A binder to this site on a GIY-YIG nuclease family protein has to cover exposed hydrophobic side chains on a helix and the loop after it, while accommodating the polar and charged groups among them.

The target sequence is: MDKREIKRNYKQSLQQMGVYQIRNLVNGKIFIGSSKNIPAKFNSHQFTLEIGSHINRKLQEEYTQFGKDNFTFEILELVKSKEDPAYDYSYDIKLLEKVWLQKLNPFNERGYN

The starting minibinder, of 78 residues, is: GRAALQAMTDKELEDYLKKLMRRYFRNKFRQAGEGPSAAVEARVEFETQEVYAELKGDYSRAQLIQFVLYLEGFLARN

Here is the predicted structure of the unmutated complex.
Amino acid sequence: MDKREIKRNYKQSLQQMGVYQIRNLVNGKIFIGSSKNIPAKFNSHQFTLEIGSHINRKLQEEYTQFGKDNFTFEILELVKSKEDPAYDYSYDIKLLEKVWLQKLNPFNERGYN
Amino acid sequence: GRAALQAMTDKELEDYLKKLMRRYFRNKFRQAGEGPSAAVEARVEFETQEVYAELKGDYSRAQLIQFVLYLEGFLARN
């Protein structure tokens, strides 16, 4: 199996779409987001937070203050796969994100959204 | 600096940011005990491509330029 085939198989095994949260274990604040590739999105968050340049300033400040070991990255819910390979999950994912935002209300003092 | 980044085409900026990201991931894997190998380079490339796709989806061109400046500083210190 060549490097391209190994890469493709790895990507396919990690294609998880849905809604996730980042949670501060010290104060309970949360950030809710969505992605068509949650593992890559987690890596992106971890990368930008580690660099000190995350676009969410409130999250960045507390990540720096409390340290990476006090933050968890968790999947909340995956969207259901469709049989149509051309199906566009964008609407489903955003609808699911809205549901979780309403449920957990991660705004102001409750979170980073 | 900023003026040079602003003058780049989108492709040039993408290529430059990915170059810096590969340095970041190589250093991170080296610090975790993963020395140079073909397997490490494949992983560096995979992480770079996957993370870049997420950044591009979340960040405007101006924000990516600001991120590049931060990453340059980070790599110079680490």

All structures and outcomes here are computed, and none has been measured in a lab. Target residues are always labelled as such, and the others are the binder's. At the start, helices 2, 3 and 4 surround target F47 and I51, while E54 and D58 pair with target K41. Each mutant is made from the best design so far, the baseline, and compared with it.

The F25W mutant is predicted to bind more strongly than the starting design. F25, on helix 2, has no steady target contact, whereas the larger indole just reaches target F47. That may extend the hydrophobic cover, though so light a touch explains little. F25W enters the baseline.

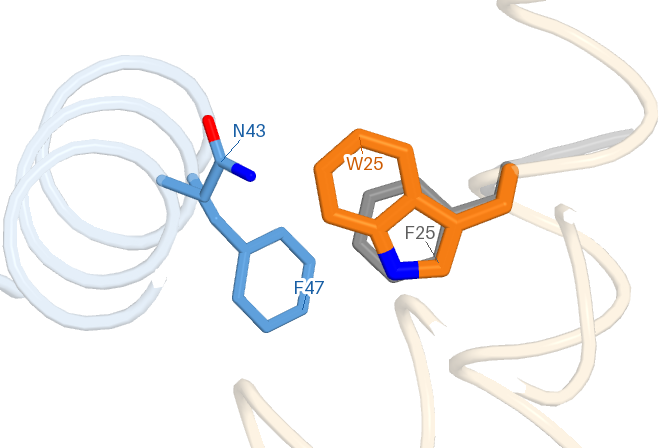
F25W is shown with target N43 and F47, with the old side chain gray, the new one orange and target residues blue. The close-ups each come from a single predicted structure, whose polar contacts are dashed; some don't hold up in repeat predictions, and the text doesn't count them.

If the binder acquires E47L, the complex is expected to be about as stable as before. This helix 3 position trades a hydrogen bond to target N43 for packing against it, apparently an even exchange. The baseline stays.

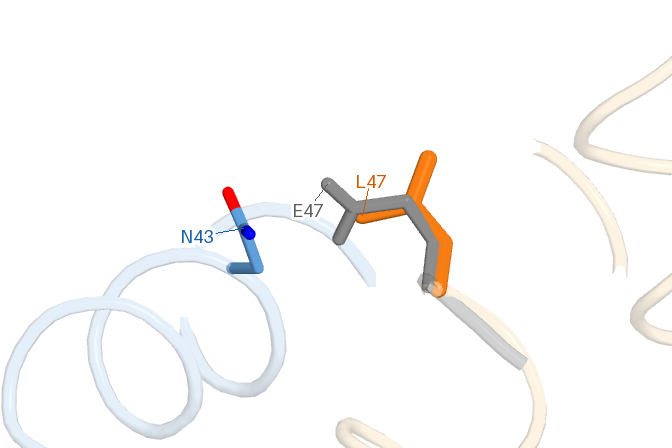
E47L is shown with target N43.

With K28R+L71W, the hold on the target should weaken. R28 only grazes target Q46 and E50, and W71, on helix 4, meets target F47 and I51 as leucine did. V51 loses its contact with target F47, which suggests crowding by the indole, but neither change is tested alone.

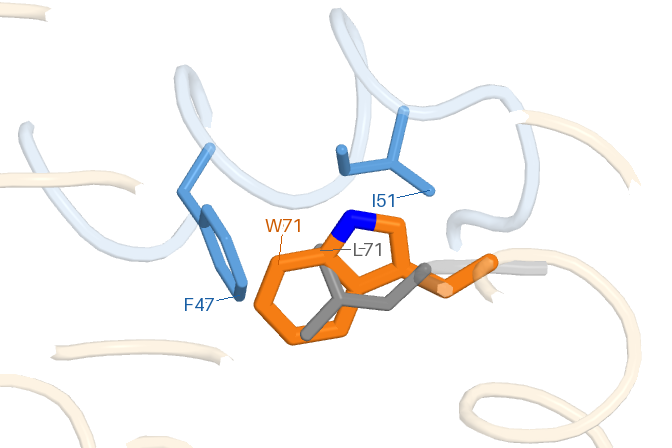
L71W is shown with target F47 and I51.

Y24M+E47M greatly weakens predicted binding. Y24, on helix 2, lies against target F47, E50 and I51 and hydrogen-bonds to that glutamate, while methionine reaches only the phenylalanine. M47 rests on target N43 much as the tolerated leucine did, so losing the tyrosine is the likelier cause.

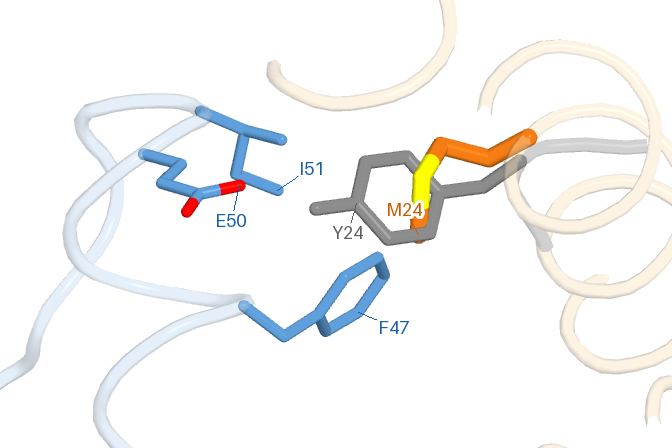
Y24M is shown with target F47, E50 and I51.

For the F67R+L71F mutant, modelled binding is far weaker than the baseline's. F67, on helix 4, spans target F47, T48, I51 and S53. Arginine keeps only the serine, bonding to its backbone, and brings a positive charge near target R57. Repulsion is a plausible cause, although F71, which retains leucine's partners, may share the blame.

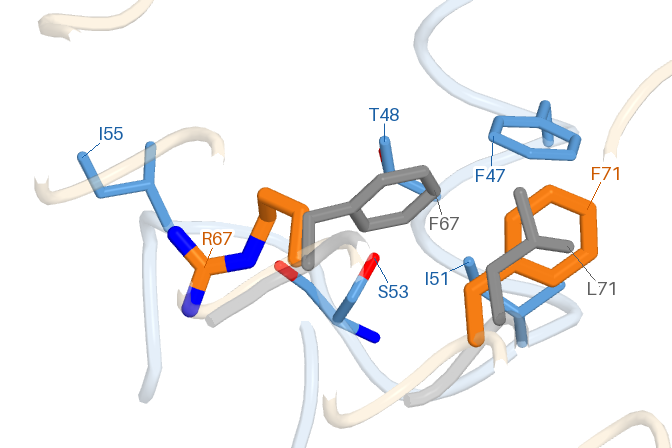
F67R+L71F is shown with target F47, T48, I51, S53 and I55.

Given E47L+Y70D, the complex is predicted to be more stable. L47 only brushes target N43. Where Y70 lay against target G52 and S53, aspartate touches the serine and hydrogen-bonds to it, a good use of a short acceptor beside a polar loop. Since E47L alone is neutral, Y70D probably supplies the gain. Both changes are carried forward.

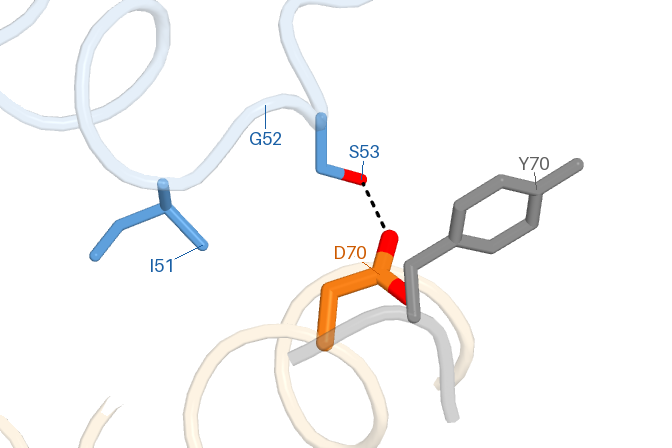
Y70D is shown with target I51, G52 and S53.

When E50Q is applied, binding should stay much the same. This helix 3 side chain still rests on target A40, and its hydrogen bond moves from target N37 to target N43. One polar contact seems to replace another, and the baseline keeps E50.

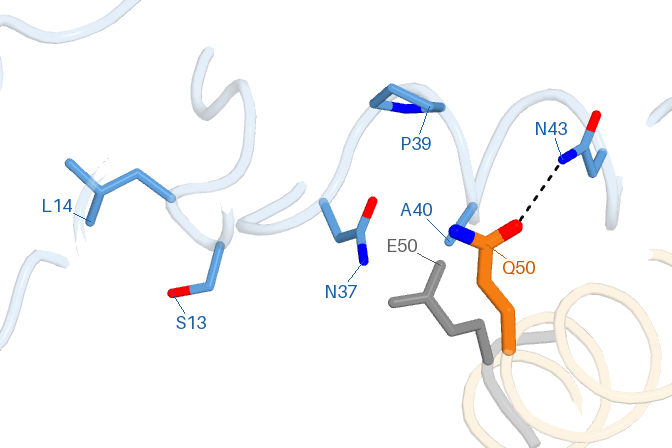
E50Q is shown with target N37, A40 and N43.

K28N+F46D leaves predicted binding essentially unchanged. Shortening K28, on helix 2, removes its salt bridge to target E50, and Y24 also loses its hold on that glutamate. Position 46 has no steady contact in either form. These polar links appear dispensable.

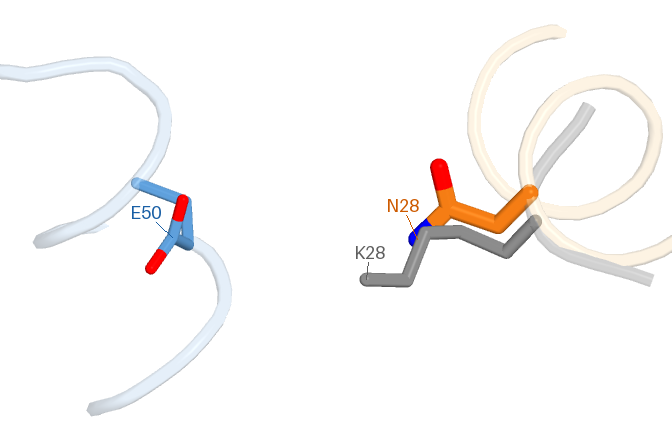
K28N is shown with target E50.

The L55K+F74Y mutant has weaker computed binding than the baseline. On helix 3, L55 covers target F47, whereas lysine hydrogen-bonds to target T48 instead. On helix 4, Y74 keeps target I51 and swaps packing for a hydrogen bond at target E50. The new bonds may not repay the lost nonpolar cover, though the two changes cannot be separated.

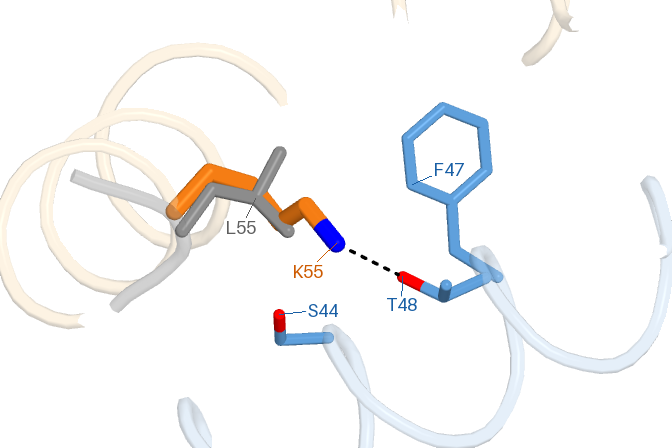
L55K is shown with target S44, F47 and T48.

Should the binder take on F74N, the complex is expected to be about equally stable. Asparagine still touches target I51, but positions 24, 28 and 74 all let go of target E50. Again that glutamate seems to contribute little.

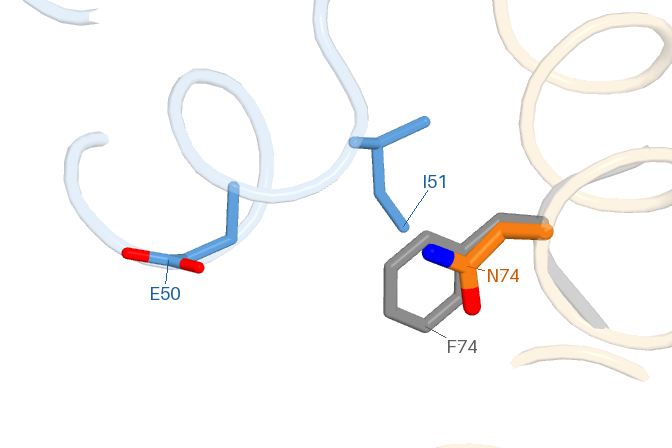
F74N is shown with target E50 and I51.

With E34I+R43K, the interaction should persist largely unchanged. Neither loop position 34 nor helix 3 position 43 touches the target steadily, before or after. A new hydrogen bond from Y59 to the backbone of target S53 brings no evident benefit.

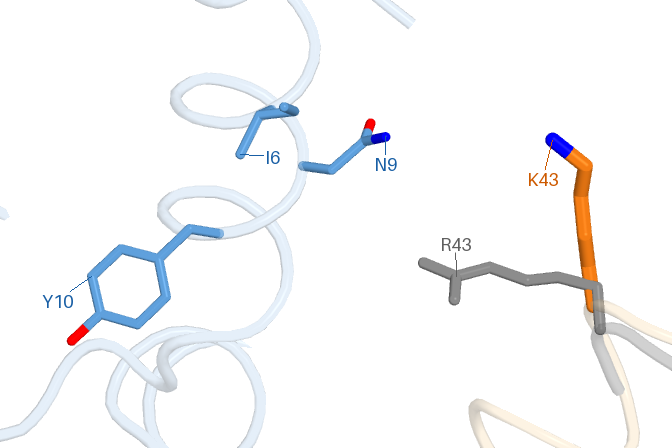
R43K is shown with target I6, N9 and Y10.

E54R sharply weakens modelled binding. Both side chains reach from helix 3 to target A40, K41 and S44, but arginine cannot form the salt bridge to the lysine. Putting a positive charge beside another probably turns attraction into repulsion.

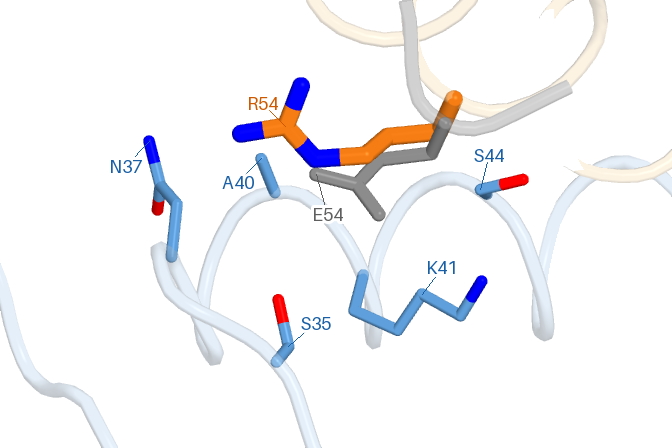
E54R is shown with target A40, K41 and S44.

For Y24L+E34Y, predicted binding falls below the baseline's. Leucine, like methionine, keeps target F47 but misses target E50 and I51, while position 34 stays out of contact. This again suggests that an aliphatic chain cannot replace the broad tyrosine ring.

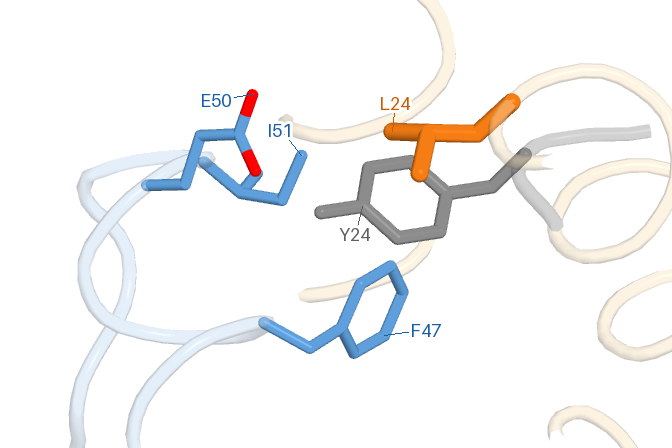
Y24L is shown with target F47, E50 and I51.

If the binder acquires V51L, the complex should be less stable. Valine, on helix 3, fits against target N43, S44 and F47. Leucine loses the asparagine, although L55 gains a contact with target T48. The compact, beta-branched residue presumably fits better against the target helix.

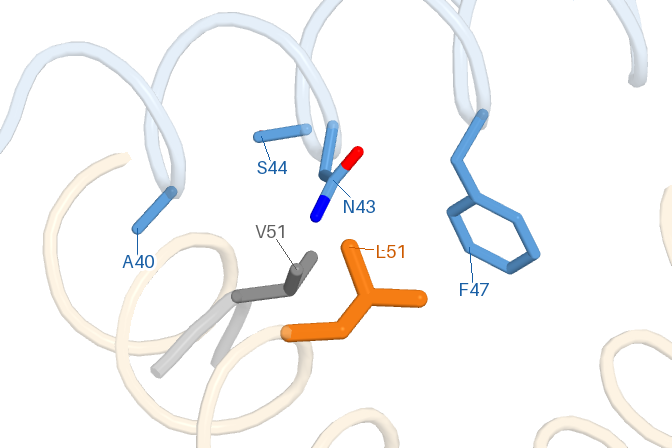
V51L is shown with target A40, N43, S44 and F47.

When K28R+F29L is applied, binding should hold roughly steady. Arginine preserves the salt bridge to target E50, with the like charge of target K68 nearby, and position 29 makes no lasting contact either way. The interface chemistry hardly differs.

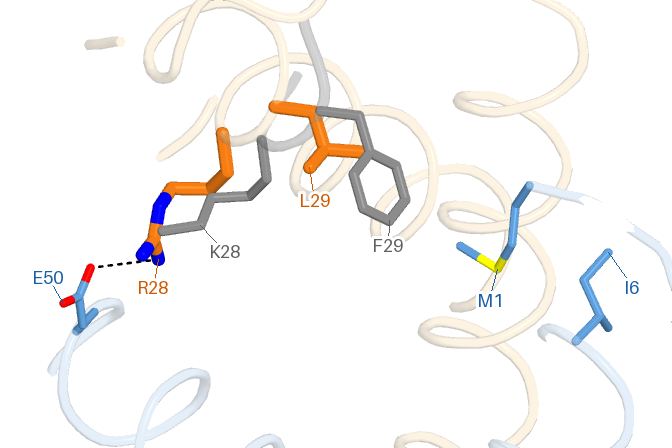
K28R+F29L is shown with target M1, I6 and E50.

E50I+E54W leaves computed binding about where it was. I50 keeps target A40 but gives up a hydrogen bond, and W54 lies on target A40, K41 and S44. Both salt bridges to target K41 disappear, including that from D58. New packing, by W25 on target N43, A42 on target K7 and F46 on target K11, may compensate, and tryptophan avoids arginine's positive charge. The baseline stands.

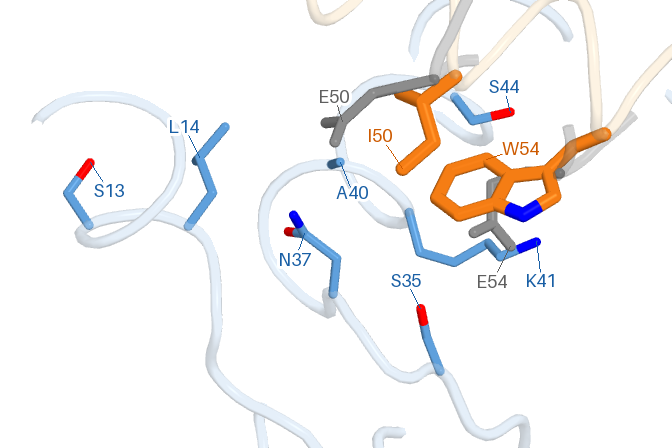
E50I+E54W is shown with target N37, A40, K41 and S44.

The E50Q+F67V mutant is predicted to bind more strongly than the baseline. Q50 again hydrogen-bonds to target N43, a neutral change by itself, which points to F67V. Yet valine keeps only target S53, giving up target F47, T48 and I51. The contacts do not explain the gain, though relief of crowding is possible. Both changes enter the baseline.

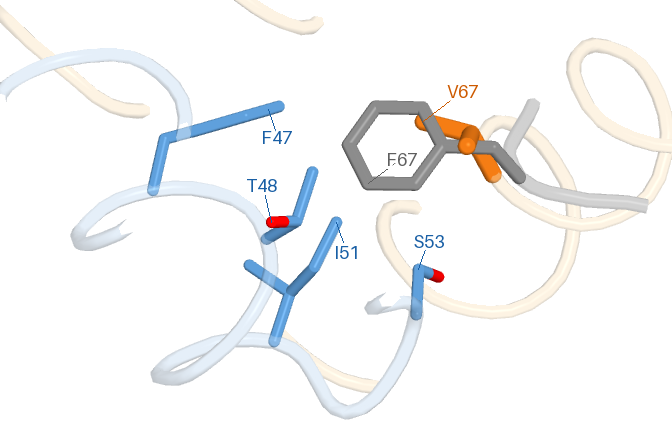
F67V is shown with target F47, T48, I51 and S53.

Given Q50Y+V67Y, the complex is expected to be less stable. Y50 exchanges the hydrogen bond to target N43 for one to target S35, while Y67 reaches target T48 and I51 and bonds to the backbone of target S53. But the binder shifts, separating Y24 from target I51 and K28 from target E50. One or both rings may be too bulky for the previous seating.

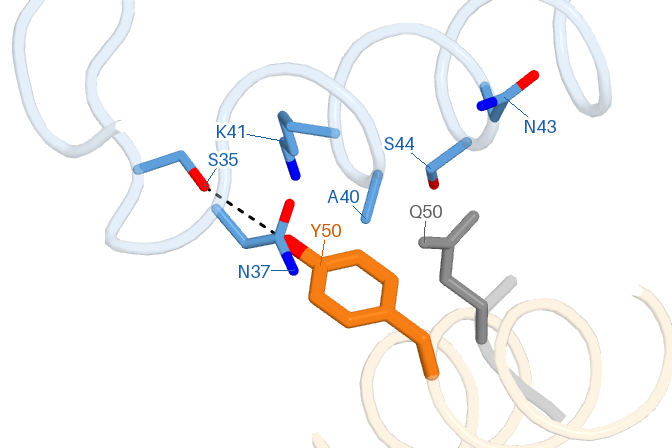
Q50Y is shown with target S35, A40, K41 and N43.

With L47I+D70S, binding should be much as before. I47 settles more fully on target N43, while S70 touches target I51 in place of the hydrogen bond to target S53. Other contacts rearrange, including a new bond from Y59 to target T48, and may offset that loss. Neither change is kept.

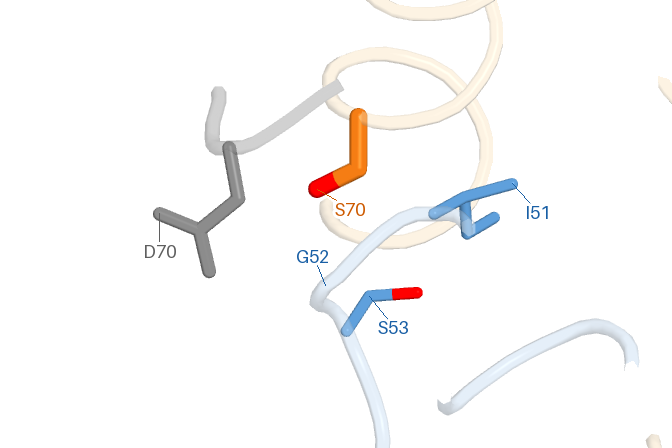
D70S is shown with target I51, G52 and S53.

The best design of the series carries F25W+E47L+E50Q+F67V+Y70D. It is predicted to bind far better than the start, with a confidently modelled interface.

Its sequence is: GRAALQAMTDKELEDYLKKLMRRYWRNKFRQAGEGPSAAVEARVEFLTQQVYAELKGDYSRAQLIQVVLDLEGFLARN

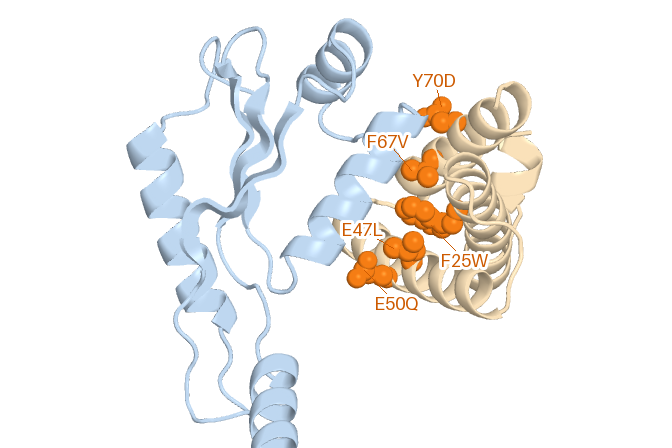
The final complex is shown with the target pale blue, the binder pale orange and side chains that differ from the start as orange spheres.

The predictions favor a hydrophobic cover over target F47 and I51, supplied by M21, Y24, V51, L55, L71 and F74. They prefer compact valine at 51 and tryptophan at the edge at 25. Paired changes also argue for keeping tyrosine at 24 and leucine at 55 and 71, whereas 74 tolerates asparagine. Along the target loop, where Y59 and Q63 meet target I55, they favor smaller residues over aromatic rings facing target S53: valine at 67 and a short polar side chain such as aspartate at 70.

On the other flank, E54 and D58 complement target K41, although a mutant with tryptophan at 54 and extra packing does about as well. Positions 28, 47 and 50 accept several chemistries, and individual bonds to target E50 appear optional. The clearest thing to avoid is positive charge at 54, and probably at 55 and 67, followed by aliphatic replacements for Y24 and added bulk at 51 or, less certainly, 71.